Student: Which surface of the Actinomycetota ribonuclease P protein component does this nanobody cover?

The target is MLTASNRLRSSAEFTATTRNGFRVAKTHLVAHFHLPSGASGPAKVGFTVSSAVGGSVVRHRVTRQLRAGCQGLVADLPAGSRLVVRALPAAAQASTSDLQDELRAVVCAVIAKSTAQ

The starting nanobody is EVQLLESGGGEVQPGGSLRLSCAASGFTISSYTMSWYRQAPGKQREWVSVIFLRGFTYYAESVKGRFTISRDNAKNTLYLQMSSLRAEDTAVYYCVRQPGNNRTSPNPNEPYWGQGTLVTVKP

Structure prediction before any mutation:
């Protein structure tokens, strides 16, 4: 479970991250990563699981899977960073291991992007 | 004082193997995400591999199945085992300490680079 300090909460933060962020697309999810200038503190992660993914039970399951998958990865993200993970409709059919593998690939892409330069 | 000291580079024939080492001092290697990068002559630096805090590893597509990143926490050392080497693997290889959620660092989002070790794969 992600701690409160690692949760992206305001709609303004979600919007800013999605609009300004580096985009990584996978089969079951799309992620946006943004490191605001001068930002500090722990990395924050937010999730978007819309009705396109399925009904209430499916959406809660997918959200839980994504949160659990990010719990072991958030410390690998740069300080001050923001990550928004959006489930695609295919996430309804994904295994937990599929989602975990894609989240790890997203974090790897973020690290590589942040280190270049 | 933080230091990363790479070693193990050298000349090798195609198909050969080398093991690179990166001795870390001034910090605990298992507390940071660690990466290998390389820079071929006339090219930009490119990412090679990463080991996450919990020990999961990832590789650039060009090196998958041929390179293995690992760490030895007792020796505070990062490794890159390279096999089936090809001419295009010729580069200076850098050990990199990635930034994390560490608020006490003066530059928390700046990676720390080693000096590099040269690997030459003879044609």
């Amino acid at each position: 479970m992600l701690t409160a300090s690692n949760r992206l909460r305001s709609s303004a933060e979600f919007t800013a991250t999605t609009r300004n962020g580096f985009r990584v697309a996978k089969t079951h999810l799309v992620a946006h990563f943004h490191l605001p200038s001068g930002a500090s503190g722990p990395a924050k992660v937010g999730f978007t699981v819309s009705s396109a993914v399925g009904g209430s039970v499916v959406r809660h399951r997918v959200t839980r899977q994504l949160r659990a998958g990010c719990q072991g990865l958030v410390a690998d993200l740069p300080a001050g960073s923001r990550l928004v993970v959006r489930a695609l409709p295919a996430a309804a059919q994904a295994s937990t291991s599929d989602l975990q593998d894609e989240l790890r690939a997203v974090v790897c892409a973020v690290i590589a992007k942040s280190t270049a330069q | 004082e933080v230091q990363l000291l790479e070693s193990g580079g050298g000349e090798v024939q195609p198909g050969g193997s080398l093991r690179l080492s990166c001795a870390a001092s001034g910090f605990t290697i298992s507390s940071y995400t660690m990466s290998w990068y390389r820079q071929a002559p006339g090219k930009q630096r490119e990412w090679v591999s990463v080991i996450f805090l919990r020990g999961f590893t990832y590789y650039a597509e060009s090196v998958k199945g041929r390179f293995t990143i690992s760490r030895d926490n007792a020796k505070n050392t990062l490794y890159l085992q390279m096999s089936s080497l090809r001419a295009e693997d010729t580069a200076v290889y850098y050990c990199v300490r990635q930034p994390g959620n560490n608020r006490t660092s003066p530059n928390p989002n700046e990676p720390y680079w080693g000096q590099g070790t040269l690997v030459t794969v003879k044609p």

Tutor: It covers helical residues from target Arg104 to Thr115, the helix and loop stretch from Gly72 to Ala79, and loop residues Leu35 and Ala43. Numbering is sequential along each chain, with no antibody scheme. All structures and effects on binding here are computed, not measured.

Student: Binder Gly100, in CDR3, makes a backbone hydrogen bond with target Ala79. What does Gly100 to Trp do?

Tutor: Predicted affinity falls sharply, so the starting design remains the incumbent, the best so far. Trp lies against target Leu77, Pro78, Ile111 and Ser114, but the backbone bond disappears. Its bulk probably keeps the loop from settling closely.

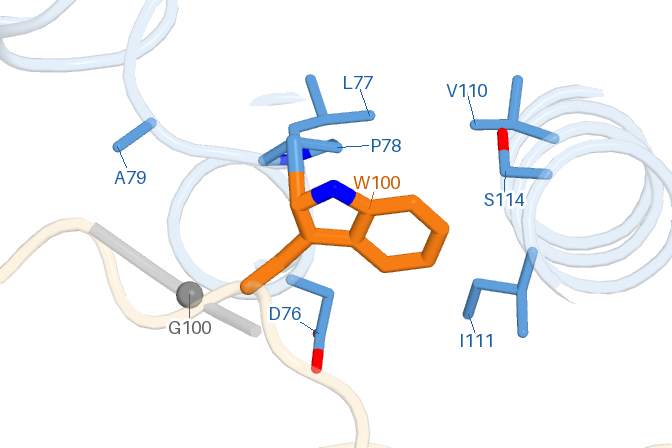
Gly100 to Trp near target Leu77, Pro78 and Ala79, with the old residue gray, the new orange and the target blue. The close-ups each come from a single predicted structure, whose polar contacts are dashed; the text goes by what most predictions agree on, which may be fewer bonds.

Student: In CDR2, Phe52 touches target Leu73, Asp76, Arg104, Val107, Cys108 and Ile111, while Leu53 touches Ala75 and Asp76. What about Phe52 to Asn with Leu53 to Ile?

Tutor: This candidate is predicted to be damaging. Asn hydrogen-bonds to target Asp76 but gives up the ring's other partners, and Ile keeps only Ala75. Uncovering a hydrophobic patch is a plausible cause, though either replacement could contribute.

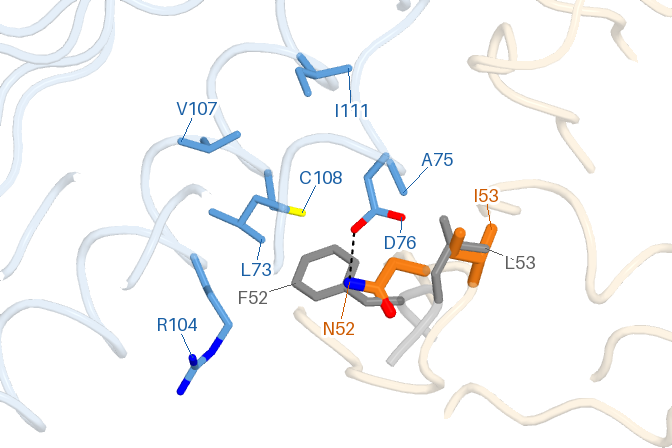
Phe52 to Asn and Leu53 to Ile beside target Ala75, Asp76 and Cys108.

Student: Tyr58, also in CDR2, rests on target Arg104, Ala105 and Cys108. How does Tyr58 to Asp fare?

Tutor: It is predicted to be tolerated, without displacing the incumbent. Asp touches only target Cys108, suggesting that the ring's wider reach adds little.

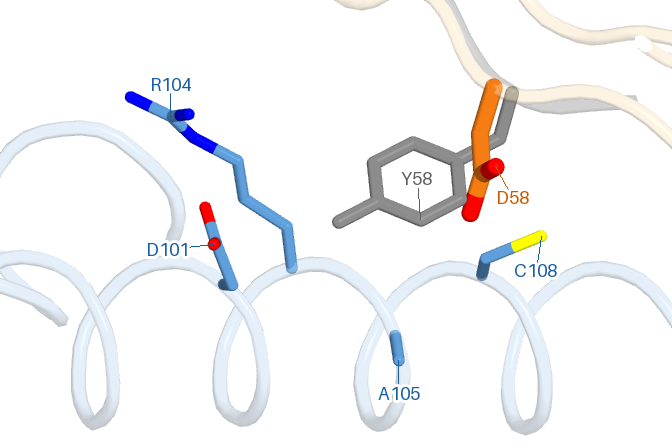
Tyr58 to Asp with target Arg104, Ala105 and Cys108.

Student: And Tyr58 to Trp together with Asn101 to Ile, where the CDR3 Asn hydrogen-bonds to the backbone of target Ala43?

Tutor: Predicted affinity holds about level, and the incumbent stays. Trp meets target Ala105 and Cys108, while Ile trades the hydrogen bond for contact with Pro42 and Ala75. Gains and losses may cancel.

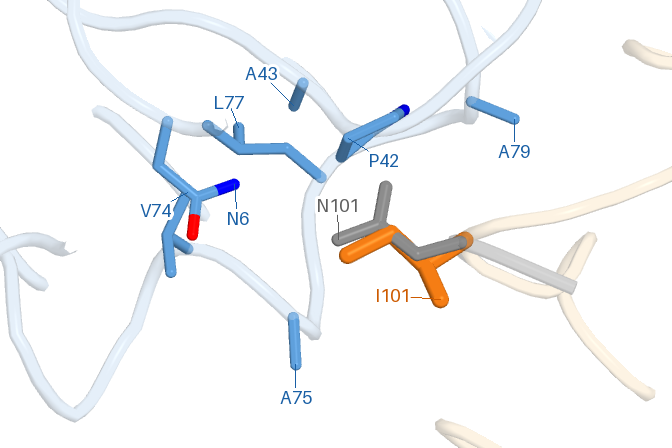
Asn101 to Ile near target Pro42, Ala43 and Ala75.

Student: Thr33 in CDR1 hydrogen-bonds to target Asp76, Asn101 has its Ala43 bond, and Arg103 in CDR3 has no stable partner. What follows from Thr33 to Pro, Asn101 to Ser and Arg103 to Pro?

Tutor: Predicted affinity rises, and this candidate becomes the incumbent. Ser101 keeps the bond to target Ala43 and pairs its own backbone with those of Ala75 and Leu77. Binder Pro33 rests against Asp76, while Pro103 makes no lasting contact. The backbone pairing may help, and prolines may stiffen the loops, but the credit cannot be divided.

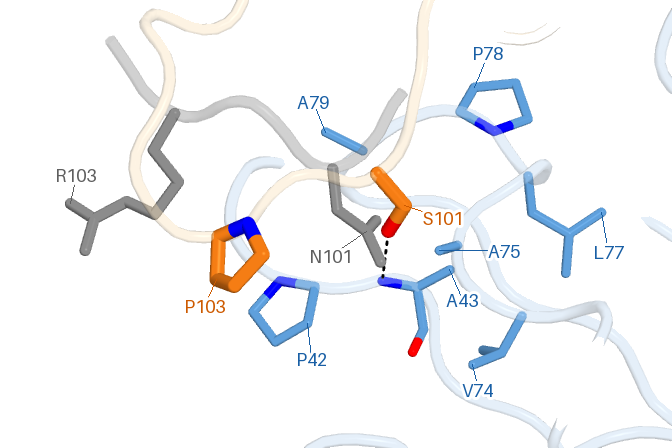
Asn101 to Ser and Arg103 to Pro with target Ala43, Ala75 and Leu77.

Student: Gln98 in CDR3 touches target Ile111 and hydrogen-bonds to Thr115. What about Gln98 to Glu?

Tutor: That is predicted to be advantageous and is carried forward. Glu keeps both interactions and also packs against target Thr115, while binder Trp47 regains a contact with target Ala112. A carboxylate may accept the threonine's hydrogen bond more strongly, although contacts shift elsewhere too.

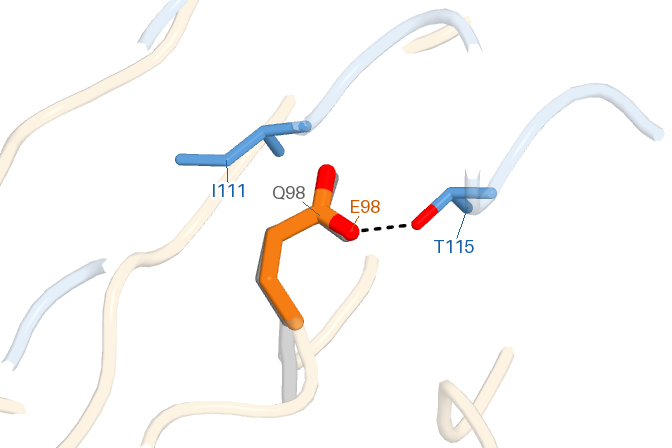
Gln98 to Glu beside target Ile111 and Thr115.

Student: Leu53 lies on target Ala75 and Asp76, its backbone bonding to the latter, and Pro99 in CDR3 touches target Pro78. What happens with Leu53 to Asp and Pro99 to Asp?

Tutor: The pair is predicted to be severely damaging. No reliable binding arrangement emerges, so there are no new contacts to read. Repulsion between binder Asp53 and target Asp76 is one possibility.

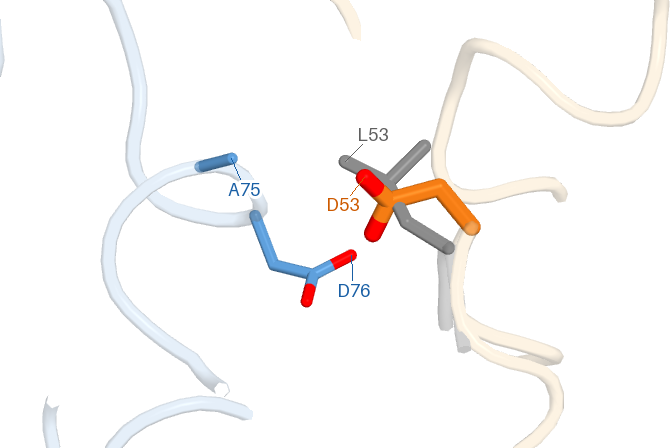
Leu53 to Asp, overlaid on the incumbent's pose, near target Ala75 and Asp76.

Student: Phe52 now covers target Leu73, Asp76, Val107 and Cys108. In CDR3, Ser101 bonds to the target backbone at Val74, Ala75 and Leu77, and Asn107 grazes Ala79. How about Phe52 to Met, Ser101 to Arg and Asn107 to Ser?

Tutor: Predicted affinity falls steeply. Met retains only target Asp76, Arg merely brushes the stretch that Ser101 holds, and binder Ser107 has no consistent partner. Losing hydrophobic packing and hydrogen bonds together probably explains it.

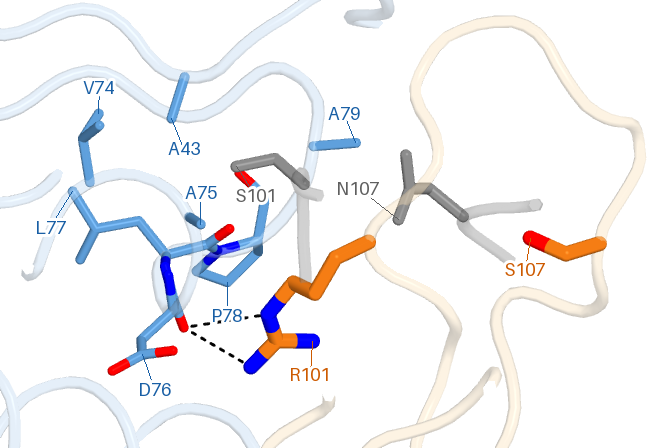
Ser101 to Arg and Asn107 to Ser with target Ala75, Leu77 and Ala79.

Student: In CDR2, Arg54 touches target Gly72 and Phe56 touches target Arg104. What of Arg54 to Gln and Phe56 to Asp, plus Ser101 to Val at that backbone-binding position?

Tutor: This candidate is predicted to be very damaging, and its placement on the target is uncertain. Val lacks serine's hydroxyl and branches close to the backbone, which might disturb the pairing, but the other replacements could matter as well.

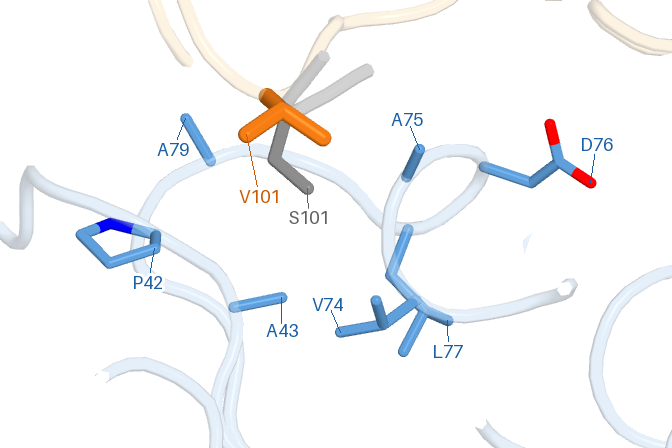
Ser101 to Val near target Val74, Ala75 and Leu77.

Student: Take Phe52 on its hydrophobic patch and Gly100 with its bond to target Ala79. What do Phe52 to Pro and Gly100 to Ala give?

Tutor: A large fall in predicted affinity, with no trustworthy pose. Pro removes the aromatic ring and may distort CDR2, while Ala may restrict CDR3. Their effects cannot be separated.

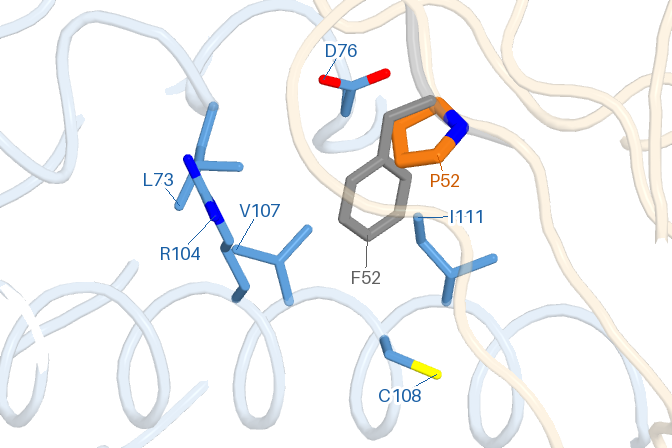
Phe52 to Pro, overlaid on the incumbent's pose, with target Leu73, Val107 and Cys108.

Student: What about Phe52 to Gln alone, at that same contact with target Leu73, Asp76, Val107 and Cys108?

Tutor: By itself it is predicted to be severely damaging, leaving no dependable model of the complex. A polar amide probably suits this largely nonpolar patch poorly.

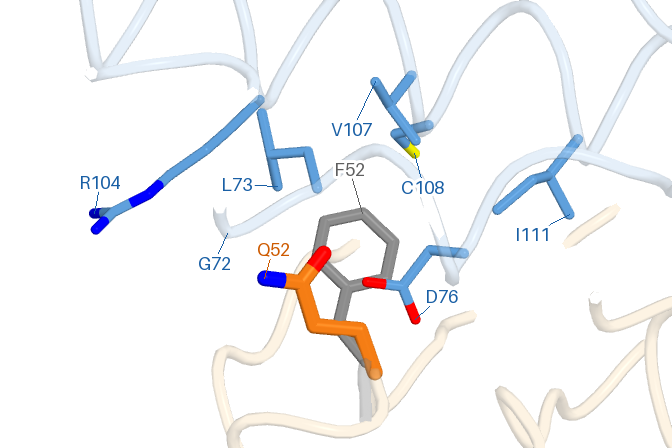
Phe52 to Gln, overlaid on the incumbent's pose, facing target Leu73, Asp76 and Cys108.

Student: With Phe52 still on that patch and Pro99 against target Pro78, how do Phe52 to Leu and Pro99 to Arg fare?

Tutor: Predicted affinity rises, and both enter the incumbent. Leu touches target Asp76 and Cys108, and binder Val50 now reaches Cys108 too. Arg keeps target Pro78, adds Leu35 and hydrogen-bonds to the Ala79 backbone. Leu may preserve enough hydrophobic cover while Arg extends the interface, but neither appears alone.

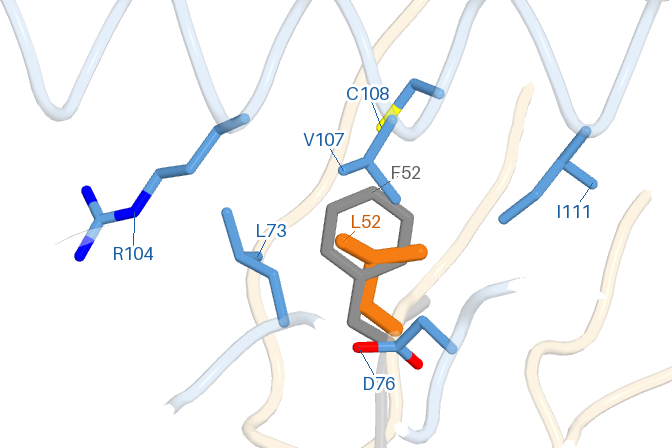
Phe52 to Leu with target Leu73, Asp76 and Cys108.

Student: Starting from those Leu52 and Arg99 contacts, what happens with Leu52 to Lys and Arg99 to Ile?

Tutor: Predicted affinity falls a long way, and the binder cannot be placed with confidence. Lys would bring charge onto the hydrophobic patch, and Ile cannot make a side-chain hydrogen bond. Either might be responsible.

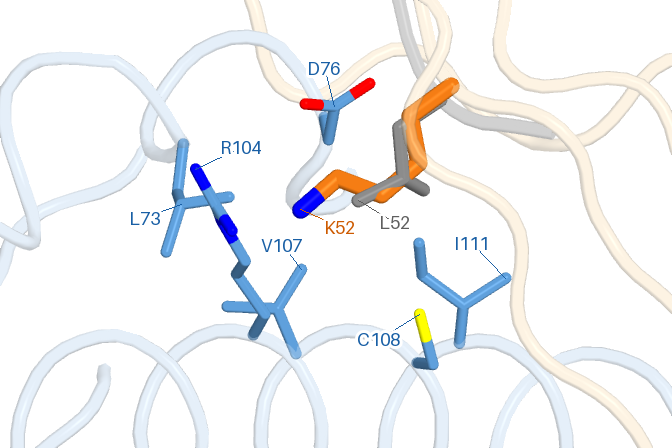
Leu52 to Lys, overlaid on the incumbent's pose, near target Leu73, Asp76 and Cys108.

Student: Binder Pro33, Phe56 and Tyr58 touch target Asp76, Arg104 and Cys108, respectively. What about Pro33 to Glu, Phe56 to Tyr and Tyr58 to Gln?

Tutor: Together they are predicted to be strongly damaging. Tyr keeps target Arg104 and Gln touches Ala105 and Cys108, but Glu puts negative charge beside Asp76. The binder shifts, and its Arg99 and Ser101 lose hydrogen bonds. Charge repulsion is a likely contributor.

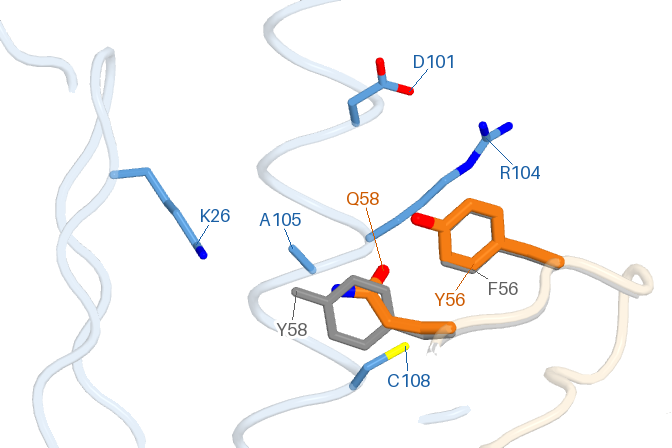
Tyr58 to Gln and Phe56 to Tyr beside target Arg104, Ala105 and Cys108.

Student: Pro33 and Phe56 have those same partners, and Glu98 holds target Ile111 and Thr115. How do Pro33 to Trp, Phe56 to Glu and Glu98 to His turn out?

Tutor: Predicted affinity falls heavily, with no credible arrangement to inspect. Trp might crowd target Asp76, and His might disrupt the Thr115 bond, but these are guesses.

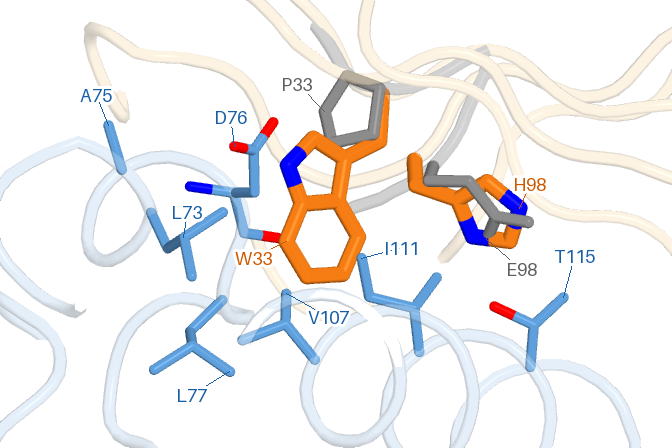
Pro33 to Trp and Glu98 to His, overlaid on the incumbent's pose, with target Asp76, Ile111 and Thr115.

Student: Phe56 and Tyr58 sit on target Arg104 and Cys108, and Ser101 bonds to the target backbone. What of Phe56 to Asp, Tyr58 to Asp and Ser101 to Ile?

Tutor: The combination is predicted to be damaging. Asp56 forms a salt bridge with target Arg104, and Asp58 keeps Cys108. However, Ile touches target Ala75 and Ala79 without serine's hydrogen bonds, and binder Gly100 loses its bond too. Those losses seem to outweigh the salt bridge.

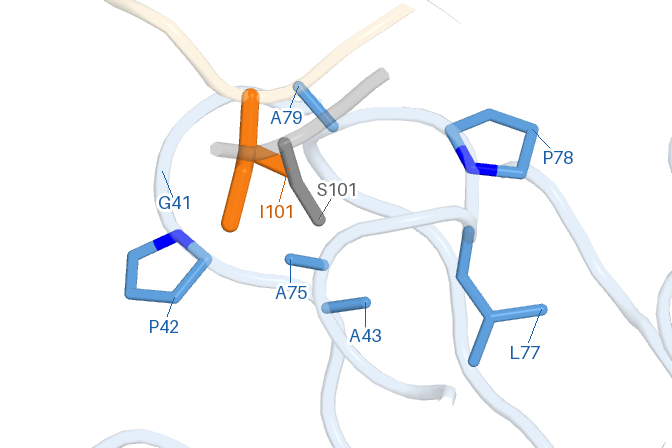
Ser101 to Ile near target Ala75, Leu77 and Ala79.

Student: Leu53 still lies against target Ala75 and Asp76. What does Leu53 to Lys do?

Tutor: It is predicted to be tolerated, and the incumbent keeps Leu. Lys preserves the packing and backbone bond with target Asp76 and bonds to the Ala75 backbone. Some CDR3 hydrogen bonds are lost, perhaps offsetting that gain.

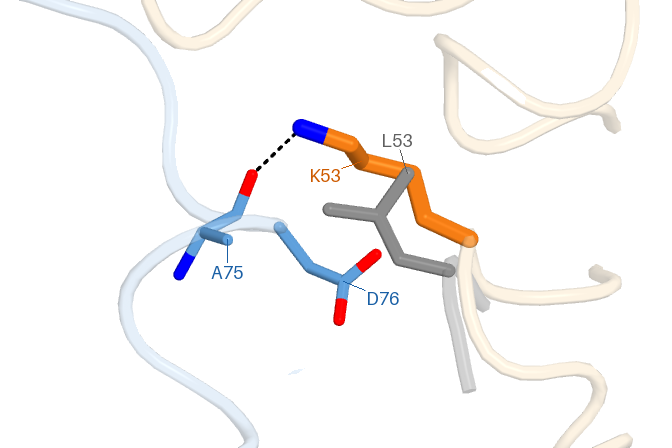
Leu53 to Lys beside target Ala75 and Asp76.

Student: And Glu98 to Asp, where Glu touches target Ile111 and Thr115 and hydrogen-bonds to the latter?

Tutor: Predicted affinity falls. Asp makes the same contacts, so they do not explain the result. The shorter side chain may reach its partners with poorer geometry.

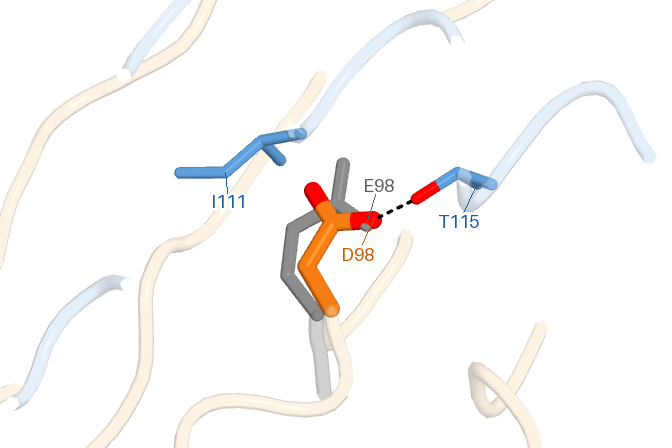
Glu98 to Asp with target Ile111 and Thr115.

Student: Gly100 pairs with the backbone of target Ala79. How does Gly100 to Leu fare?

Tutor: It is predicted to be damaging. That bond survives, but binder Arg99 loses its bond to target Ala79, gaining one to Ser114, and binder Ser101 loses its pairing with Ala75. A side chain here appears to unsettle its neighbours.

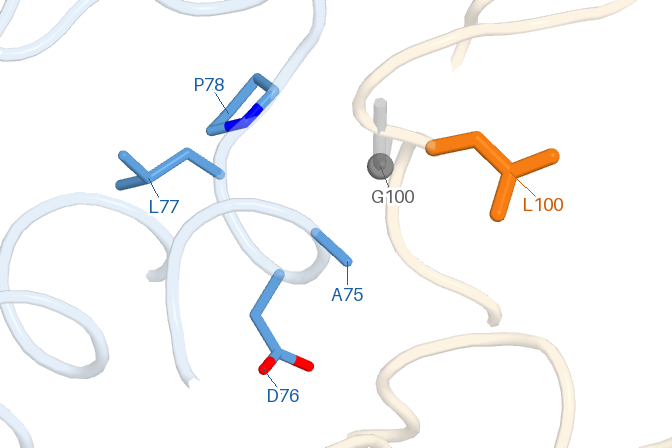
Gly100 to Leu near target Ala75, Leu77 and Pro78.

Student: Which design is best overall?

Tutor: The incumbent, carrying Thr33 to Pro, Phe52 to Leu, Gln98 to Glu, Pro99 to Arg, Asn101 to Ser and Arg103 to Pro. Its predicted affinity is far above the starting design's, and its interface is modelled with confidence.

Its sequence is EVQLLESGGGEVQPGGSLRLSCAASGFTISSYPMSWYRQAPGKQREWVSVILLRGFTYYAESVKGRFTISRDNAKNTLYLQMSSLRAEDTAVYYCVRERGSNPTSPNPNEPYWGQGTLVTVKP

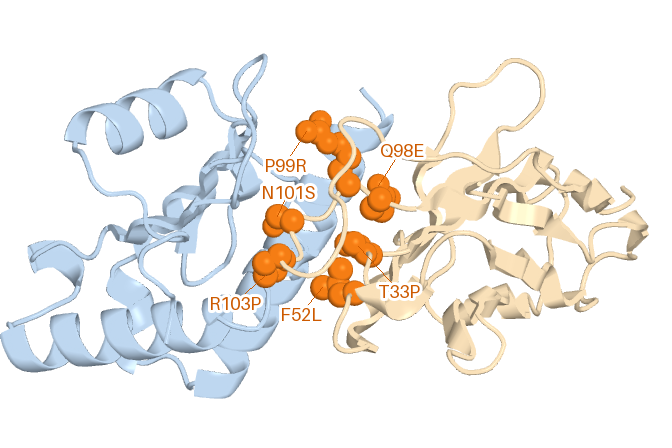
The whole final complex, with the target pale blue, the binder pale orange and side chains that differ from the start as orange spheres.

Student: What does this target want from a binder?

Tutor: The predictions favor a CDR3 that hydrogen-bonds along the target backbone from Val74 to Ala79, with Gly at binder position 100 and small, polar Ser at 101. Arg99 adds reach, although its benefit, like that of Ser101, is seen only in combination. At binder position 98, facing target Ile111 and Thr115, Glu is preferred to Gln or Asp.

They also favor hydrophobic Leu or Phe at binder position 52, over target Asp76 and Cys108, and a compact, uncharged residue such as Pro at 33. Framework Tyr37, Trp47 and Trp113 cover target Ala112 and Thr115, but no candidate varies them. There is some freedom elsewhere in the binder, as 53 accepts Lys and 58 accepts Asp.

The predictions argue against polar residues at 52 and bulky ones at 100. Less directly, because the evidence comes from combined replacements, they disfavor acidic side chains beside target Asp76 and giving up the hydrogen bonds of binder Ser101 for a larger side chain.